Side-chain swaps in a nanobody against a guanylate cyclase domain-containing protein

The target, a guanylate cyclase domain-containing protein from Thermomonosporaceae: MNRTIIGTDIVGFGHDRRRDAGTQAFLRDRMYGVLSDAFKITGLPWEDCRFEDRGDGVLIITPLDVDPAEAMDPLAHHLAALLRHANRLANPISRLRLRVAVHSGRVHEDPFGVHGDAVNHMARLLDAAAFKDAIEDAGADVGLLVSGALFGEATAASIMVNPAAYREIEVTNKETRTVAHLWLSA

The starting binder, a nanobody of 125 residues: DVQLVESGGGLVNPGGSLRLSCAASGRTSSILTMGWFRQAPGKEREFVVAINFFGGTKDAVSLEGRFTISRDNAKNTVYLQINSLRPEDTAVYYCASLSNNTLDYVDDPEYANYWGQGTLVTVSS

Predicted structure:
Amino acid sequence: MNRTIIGTDIVGFGHDRRRDAGTQAFLRDRMYGVLSDAFKITGLPWEDCRFEDRGDGVLIITPLDVDPAEAMDPLAHHLAALLRHANRLANPISRLRLRVAVHSGRVHEDPFGVHGDAVNHMARLLDAAAFKDAIEDAGADVGLLVSGALFGEATAASIMVNPAAYREIEVTNKETRTVAHLWLSA
Amino acid sequence: DVQLVESGGGLVNPGGSLRLSCAASGRTSSILTMGWFRQAPGKEREFVVAINFFGGTKDAVSLEGRFTISRDNAKNTVYLQINSLRPEDTAVYYCASLSNNTLDYVDDPEYANYWGQGTLVTVSS
Repeated sequence: MNRTIIGTDIVGFGHDRRRDAGTQAFLRDRMYGVLSDAFKITGLPWEDCRFEDRGDGVLIITPLDVDPAEAMDPLAHHLAALLRHANRLANPISRLRLRVAVHSGRVHEDPFGVHGDAVNHMARLLDAAAFKDAIEDAGADVGLLVSGALFGEATAASIMVNPAAYREIEVTNKETRTVAHLWLSA
Repeated sequence: DVQLVESGGGLVNPGGSLRLSCAASGRTSSILTMGWFRQAPGKEREFVVAINFFGGTKDAVSLEGRFTISRDNAKNTVYLQINSLRPEDTAVYYCASLSNNTLDYVDDPEYANYWGQGTLVTVSS
């Protein structure tokens, strides 16, 4: 049975030398607040998700009964609005910007966390250079990258996804190239 | 990283009550589950109770509901209310935290990410 796998990373979290431990703690608190609000407004079951904090982001695994399309356009629009509000008075070091990757697949759990090929695929999308470059080039507060498999399934099966809001990008890892679909906030 | 500091321990009479506190500092947003363990002299550390950040709880069945956990997220603090104290409750009580919200593994001390220094509770016999 497939679960929706959502990964988030704070843009520039530990690479900006001006972001000390206090700023990092602030950005992390803001991320969790924004994600919680966005899930609840979208109708995603925040309290029933499996969470794993990763320091500079979080891994979120939804229950089985969630339509993964809800984590695409509907979630992305709410995240963008909430981040625009949160960033109204921010300076460059306190501005919260998020990369979000979404995939659907089988998840395996053990005492140390969650794992599996689907989790690894989501992680590769989240860390992809093309994704990082695109959000920086646009100056966007939110980037959402959806796996090719999920995008194909969701656009064929669900009317809540607007394919025209995404653009195709290539994601390269090692010797392989895969296709993913990018949404950027305005 | 995360620091956990327990307080509220002391000497109490049998049948009495005590409220322990555990205050978290540092990377507190990484703390998704907090709990209490205890260690009596000559015994292994044992699970008491835990709470995740949604308020879900798990407690040790052998303690018969005498131990209640609550959480104040604004203060990054959890509380352990201990009622109907018995001499066998004498132990050092430890606070622990995890960076996930599951309650499935919370009763195994090997999976705790951070520990406090402990606070001693002594129940006179």

The site combined a target strand, Arg50 to Asp53, with helical residues including Arg28, Asp29, Trp46 and Glu47, and a strand and loop running from Glu109 to Phe112. The nanobody faced it with its three binding loops, CDR1, CDR2 and CDR3. Numbering is sequential along each chain and follows no antibody scheme.

Nothing here was measured: every structure and every effect on binding is a prediction. Each candidate carried swaps in the binder and was compared with the reference, the best design up to that point.

1. Swapping in p.Arg27His and p.Phe54Asn left a nanobody predicted to bind more weakly. In the reference, CDR1 Arg27 lay near the like-charged target Arg28, and CDR2 Phe54 rested against target Trp46, Glu47 and Phe51. The candidate could not be placed reliably on the target. Histidine should have eased the repulsion, so losing a nonpolar side chain beside the target's rings was the likelier cost, although the two effects were not separated.

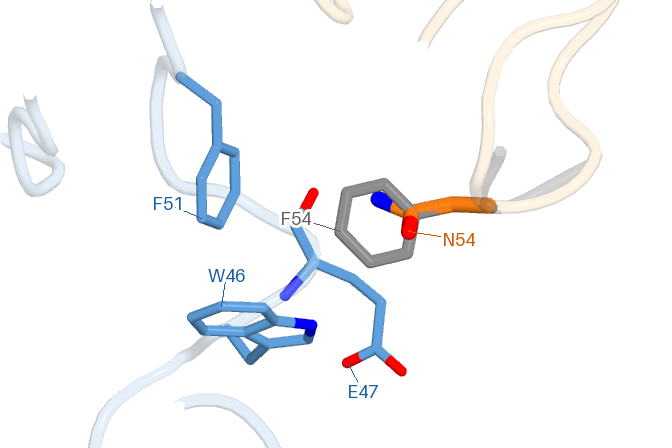
The p.Phe54Asn swap overlaid on the reference pose near target Trp46, Glu47 and Phe51, with the old side chain gray, the new one orange and target residues blue. Throughout, dashed lines are the polar contacts of just the one model drawn; the discussion ignores those that don't recur across predictions.

2. The variant with p.Leu98Ala and p.Tyr111Phe, both in CDR3, was set against the reference, and its predicted binding was about the same. Position 98 made no lasting target contact with either side chain. Binder Tyr111 had lain against target Pro111 and Phe112, whereas phenylalanine only grazed the proline. Elsewhere, binder Asn101 gained contact with target Arg50 and a backbone-to-backbone hydrogen bond with target Phe51, and binder Tyr105 bonded to the backbone of target Glu109. Gains and losses may have cancelled, and neither swap was kept.

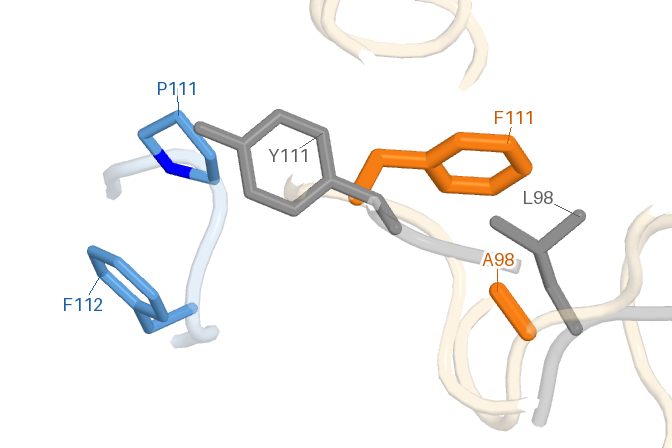
The p.Tyr111Phe and p.Leu98Ala swaps, shown with target Pro111 and Phe112.

3. Here p.Ser30Asn and p.Tyr105His lowered predicted binding. CDR1 Ser30 had only brushed target Arg28 and Asp53, while CDR3 Tyr105 had leaned on target Asp110 and Pro111. No dependable bound arrangement emerged. Aromatic rings often stack well on proline, and the smaller, more polar histidine may have done so poorly, but the CDR1 swap could also have contributed.

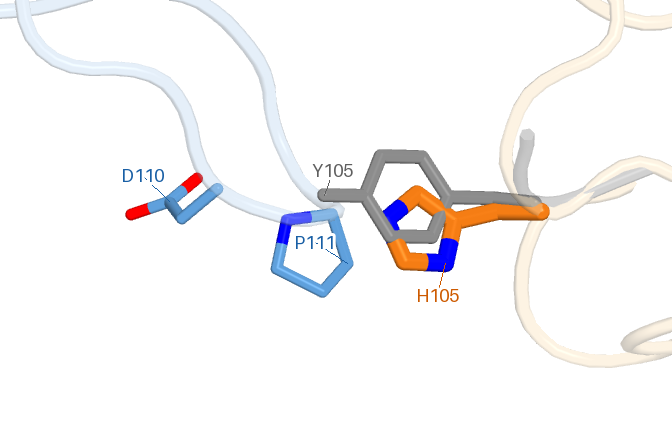
The p.Tyr105His swap overlaid on the reference pose beside target Asp110 and Pro111.

4. In terms of predicted binding, p.Arg27Tyr with p.Asn101Asp was a step backward from the reference. Tyrosine removed the binder's positive charge near target Arg28. CDR3 Asn101 had hydrogen-bonded to the backbone of target Cys49 and Phe51 and nestled against the latter. Aspartate has nearly the same shape but lacks the amide that donates hydrogen bonds. That loss could explain why the candidate's pose was uncertain, though the swap was not tested alone.

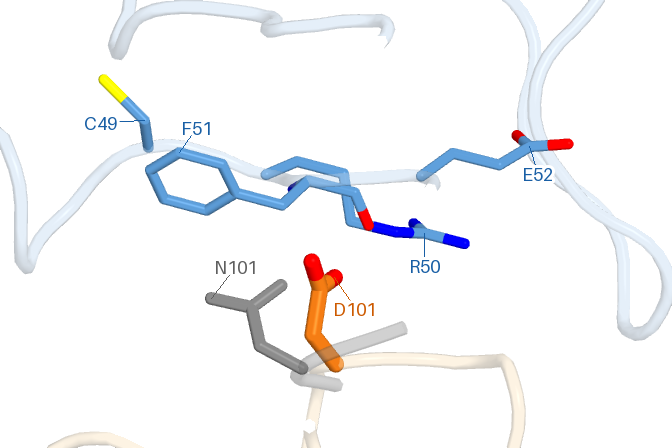
The p.Asn101Asp swap overlaid on the reference pose along target Cys49, Arg50, Phe51 and Glu52.

5. The change was p.Ser29Asp with p.Ser30Leu, and the predicted hold on the target was looser. CDR1 Ser29 had hydrogen-bonded to target Arg28 and sat against both it and target Asp29, while neighboring Ser30 made only glancing contacts. The model offered no trustworthy complex. An aspartate might have paired with the arginine, but it also brought negative charge toward the target's aspartate, and leucine added greasy bulk in polar surroundings. Either could have been responsible.

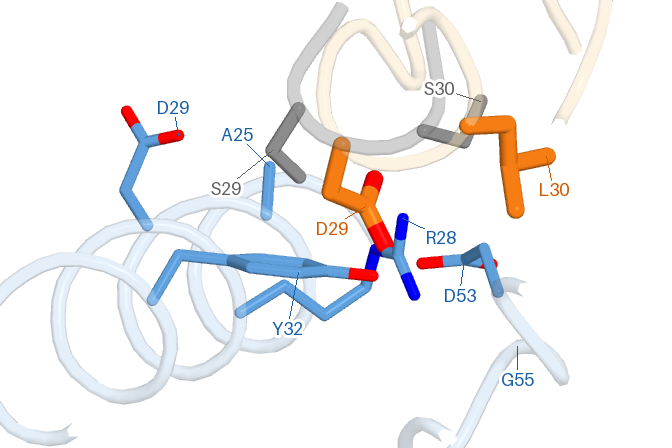
The p.Ser29Asp and p.Ser30Leu swaps overlaid on the reference pose near target Arg28, Asp29, Tyr32 and Asp53.

6. Next, p.Asn100Gly and p.Asn101Ser were examined, and predicted binding was diminished. Binder Asn100 had scarcely reached target Phe51, whereas binder Asn101 supplied the hydrogen bonds to the backbone of target Cys49 and Phe51. With both shortened, the binding position was ill-defined. Glycine may have made CDR3 more flexible, and serine may have fallen short of the target backbone.

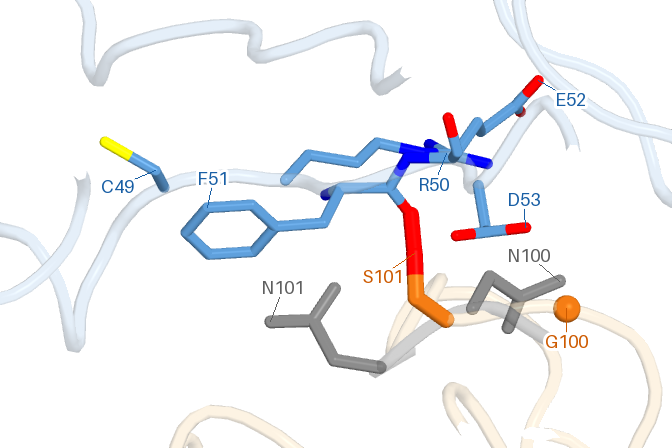
The p.Asn101Ser and p.Asn100Gly swaps beside the target stretch from Cys49 to Asp53.

7. Swapping in p.Tyr105Phe and p.Tyr111Gln gave a binder expected to be weaker. These CDR3 tyrosines had flanked target Pro111, with Tyr105 also meeting target Asp110 and Tyr111 meeting target Phe112. One swap removed a hydroxyl, and the other put a flexible polar chain against a nonpolar patch. The candidate had no convincing pose, and the cost could not be assigned to either swap.

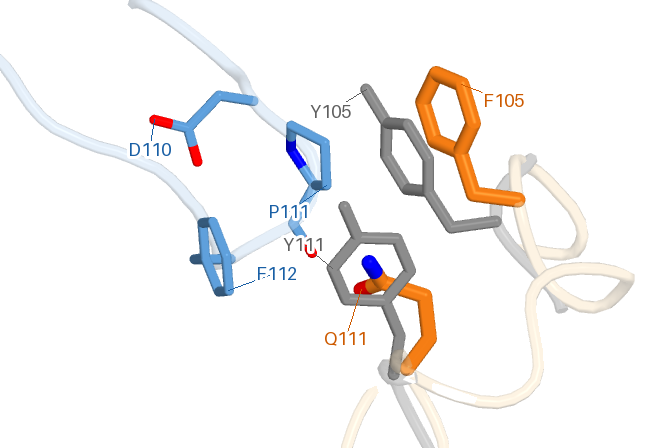
The p.Tyr105Phe and p.Tyr111Gln swaps overlaid on the reference pose around target Asp110, Pro111 and Phe112.

8. The p.Leu32Val variant was compared with the reference, and its computed binding was inferior. CDR1 Leu32 had pressed against target Phe51, and with valine the placement became unreliable. Because this swap came alone, the loss belonged to position 32. Valine is hydrophobic too, but it is shorter and branches closer to the backbone, so reach or shape probably mattered as well as nonpolar character.

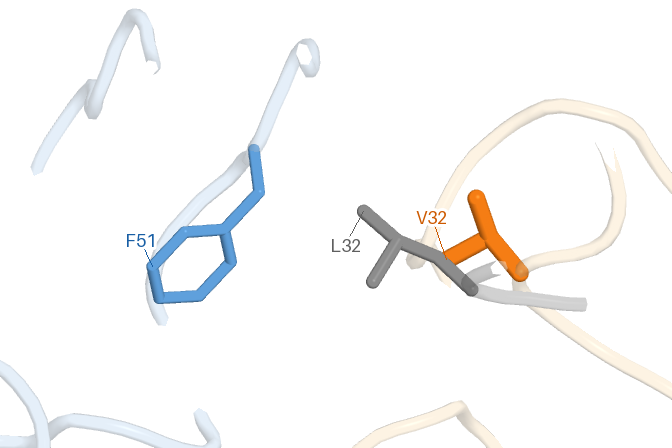
The p.Leu32Val swap beside target Phe51.

9. Here p.Asn101Ser, on its own, lowered predicted binding. The reference's hydrogen bonds to the backbone of target Cys49 and Phe51 gave way to a complex the model could not resolve with confidence. This swap was therefore harmful even without the glycine of candidate 6. Serine can form hydrogen bonds, but the longer asparagine amide, able both to donate and to accept, seemed better matched to the target strand.

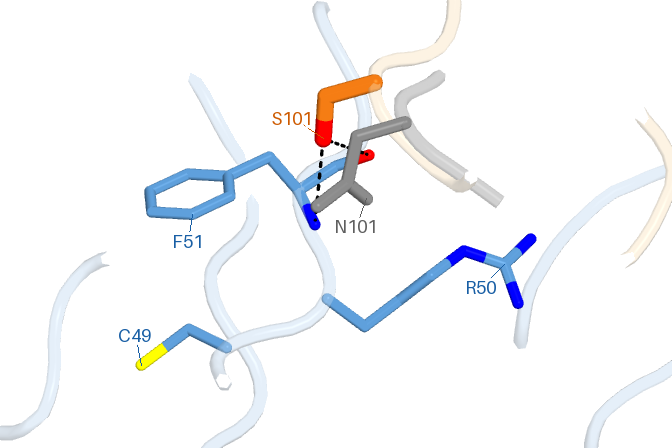
The p.Asn101Ser swap beside target Cys49, Arg50 and Phe51.

10. For predicted binding, p.Asn101Trp with p.Tyr111Leu was a setback relative to the reference. Tryptophan put a large ring system where the binder's compact amide had met the backbone of target Cys49 and Phe51. Leucine kept a nonpolar side chain for target Pro111 and Phe112. No credible pose was found. Given the sensitivity of binder position 101, tryptophan was the main suspect, and little could be concluded about leucine.

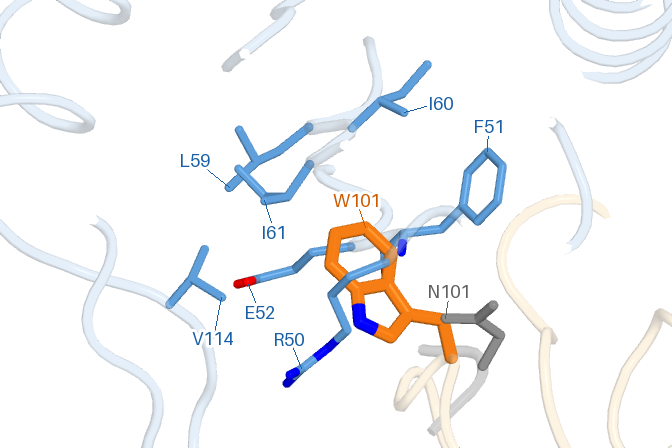
The p.Asn101Trp swap overlaid on the reference pose near target Arg50, Phe51, Glu52 and Ile60.

11. The change was p.Tyr105Lys, and the modelled grip on the target was looser. Binder Tyr105 had covered target Asp110 and Pro111, and the lysine variant found no well-defined position. A positive charge near an aspartate can look attractive, but here it came at the cost of a broad, flat ring. The result suggested that the tyrosine's packing was worth more than a possible salt bridge.

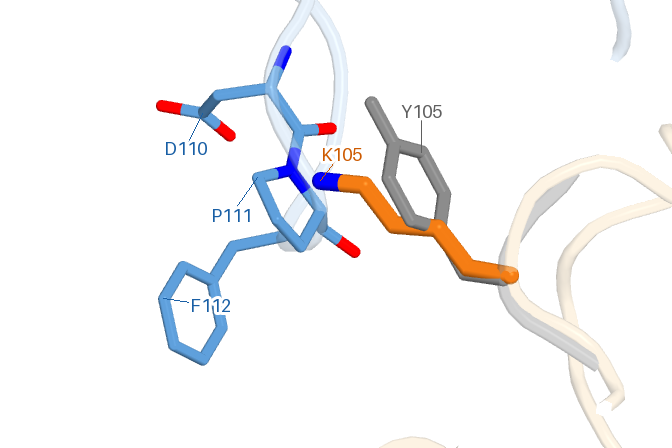
The p.Tyr105Lys swap overlaid on the reference pose near target Asp110, Pro111 and Phe112.

12. When p.Tyr111Val was examined, predicted binding was enhanced. Valine sat against target Pro111 and Phe112, as tyrosine had, and binder Asn101 gained a backbone-to-backbone hydrogen bond with target Phe51. A compact nonpolar side chain may have filled this spot while letting CDR3 settle against the strand. The same bond had appeared in candidate 2 without a net gain, so it was probably not the whole explanation. This candidate became the reference.

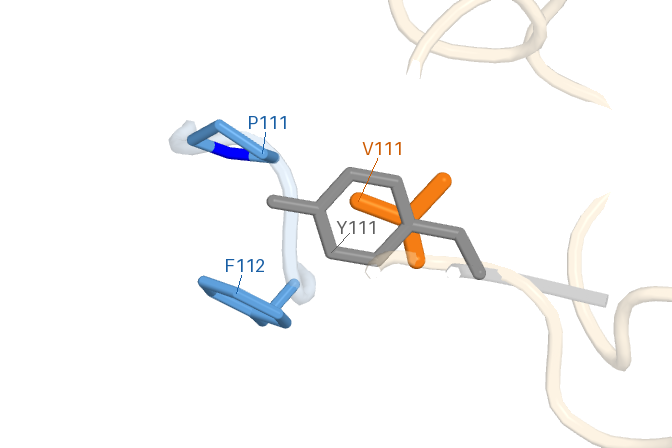
The p.Tyr111Val swap beside target Pro111 and Phe112.

13. Swapping in p.Ser29Arg and p.Asn101Asp left a nanobody predicted to bind far more weakly. Binder Ser29 had made hydrogen bonds to target Arg28, one involving backbone. Binder Asn101 had bonded to the backbone of target Cys49 and Phe51 and lain against target Arg50 and Phe51. The candidate lacked a reliable pose. One swap set arginine against arginine and the other removed the amide donor, so both could have contributed to the large drop.

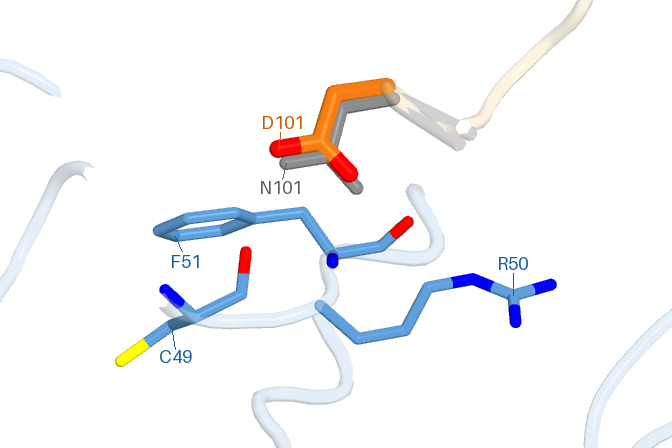
The p.Asn101Asp swap overlaid on the reference pose beside target Cys49, Arg50 and Phe51.

14. The variant with p.Phe54Leu and p.Asp108Glu was set against the reference, and its predicted binding was superior. In CDR2, leucine kept the contacts with target Glu47 and Phe51 but gave up the one with target Trp46, so an aromatic ring was not required. In CDR3, Asp108 had made no consistent target contact, whereas the longer glutamate reached target Pro111. The extra methylene may have added useful packing, but neither swap was isolated. Both passed into the new reference.

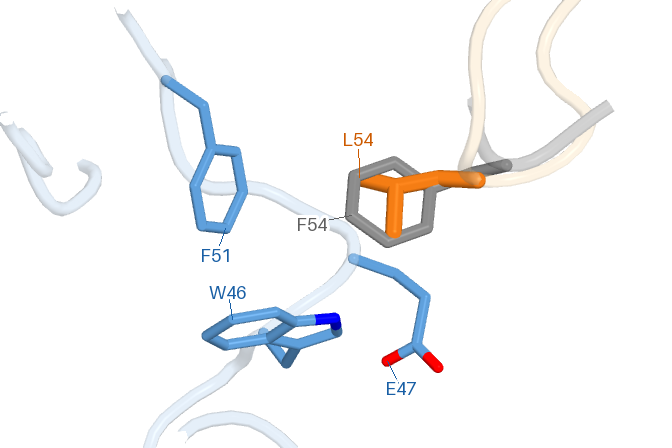
The p.Phe54Leu swap beside target Trp46, Glu47 and Phe51.

15. Here p.Gly56Lys and p.Thr102Ser raised predicted binding. CDR2 Gly56 had not engaged the target steadily, but lysine formed a salt bridge with target Asp48 and a hydrogen bond to the backbone of target Glu47. In CDR3, serine preserved threonine's contact with target Arg50 and added a hydrogen bond to target Glu109. Both swaps offered donors to acidic parts of the site, which plausibly explained the gain, though their shares were unknown. The reference now included both.

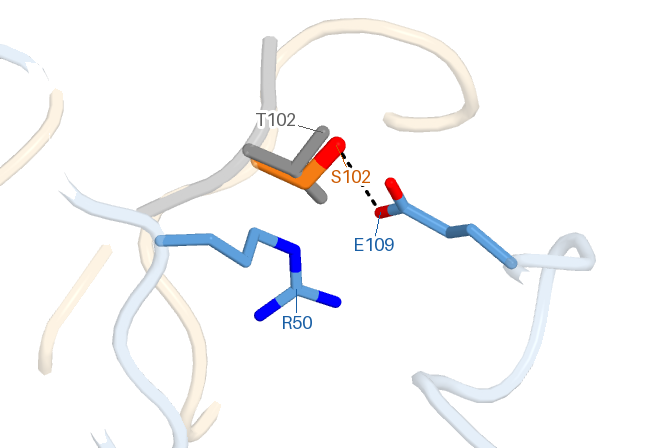
The p.Thr102Ser swap with target Arg50 and Glu109.

16. In terms of predicted binding, p.Leu54Lys with p.Asn100Asp was a large step backward. Binder Leu54 had rested on target Glu47 and Phe51, and binder Asn100 by now lay against target Arg50 and Glu52. The model could not seat the candidate with any certainty. Lysine brought charge to a partly aromatic patch, and aspartate brought like charge toward the target's Glu52. Each had an oppositely charged target residue nearby, yet that did not rescue the pair.

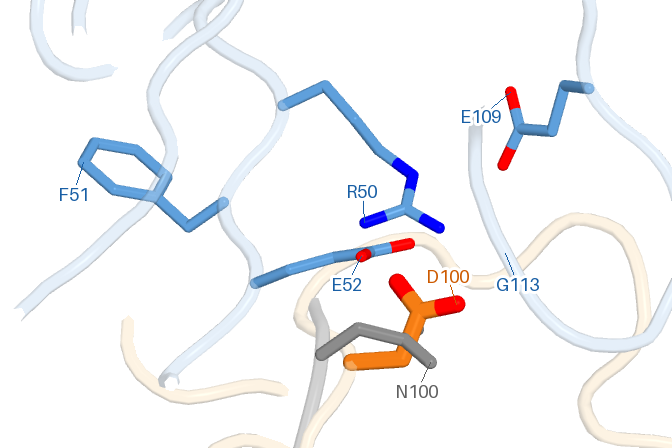
The p.Asn100Asp swap overlaid on the reference pose near target Arg50, Phe51, Glu52 and Glu109.

17. The change was p.Ser99Arg with p.Asn101Ser, and the predicted hold on the target was much looser. CDR3 Ser99 had shared a backbone-to-backbone hydrogen bond with target Asp53, and binder Asn101 had secured the same strand at target Cys49 to Phe51. No dependable complex remained. Arginine could in principle keep a backbone bond, but its bulk may have crowded the strand. Serine at 101 had already been costly alone, so arginine's part stayed uncertain.

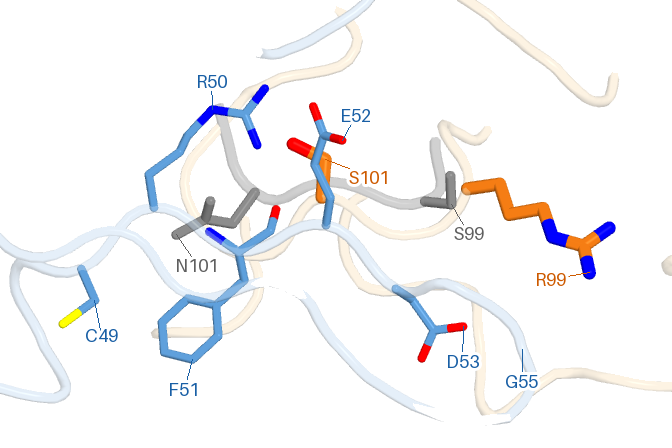
The p.Asn101Ser and p.Ser99Arg swaps overlaid on the reference pose along target Cys49 to Asp53.

The best design overall was candidate 15, carrying p.Phe54Leu, p.Gly56Lys, p.Thr102Ser, p.Asp108Glu and p.Tyr111Val. It was predicted to bind far better than the starting nanobody, and its interface was modelled with confidence.

Its sequence: DVQLVESGGGLVNPGGSLRLSCAASGRTSSILTMGWFRQAPGKEREFVVAINFLGKTKDAVSLEGRFTISRDNAKNTVYLQINSLRPEDTAVYYCASLSNNSLDYVDEPEVANYWGQGTLVTVSS

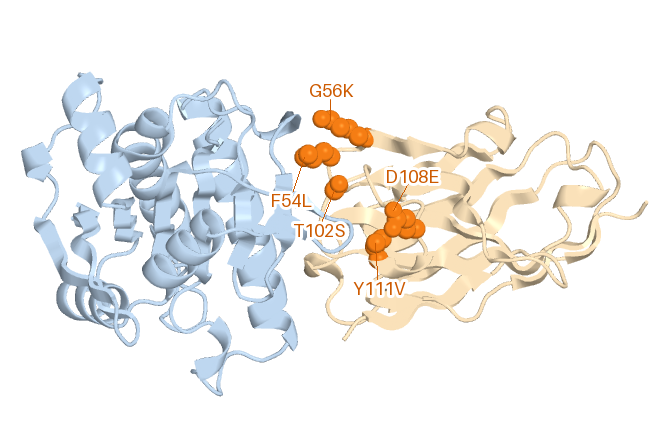
The whole final complex, with the target pale blue, the binder pale orange and the side chains that differ from the start as orange spheres.

The predictions favored a binder that followed the target from Cys49 to Asp53 with hydrogen bonds to its backbone, made by binder Ser99 and Asn101. Every candidate that replaced Asn101 fared worse, although only serine was tested alone. Around target Phe51 they favored nonpolar side chains of sufficient reach: binder Leu32, Phe53 and Leu54, with Phe53 also meeting target Trp46. Around target Pro111 they favored a tyrosine at binder position 105 and a compact valine at 111, with Glu108 alongside. Among polar contacts, the preferred design offered Ser29 to target Arg28, Lys56 to target Asp48 and Ser102 to target Glu109.

The clearest things to avoid, by these predictions, were shortening binder Leu32 or Asn101 and trading Tyr105 for lysine. Paired swaps also argued, less firmly, against polar or charged residues at binder position 54 and against charge at 29, 99, 100 or 101. Like charges remained between binder Arg27 and target Arg28, and between binder Asp104 and target Glu109, and no candidate isolated the effect of removing either.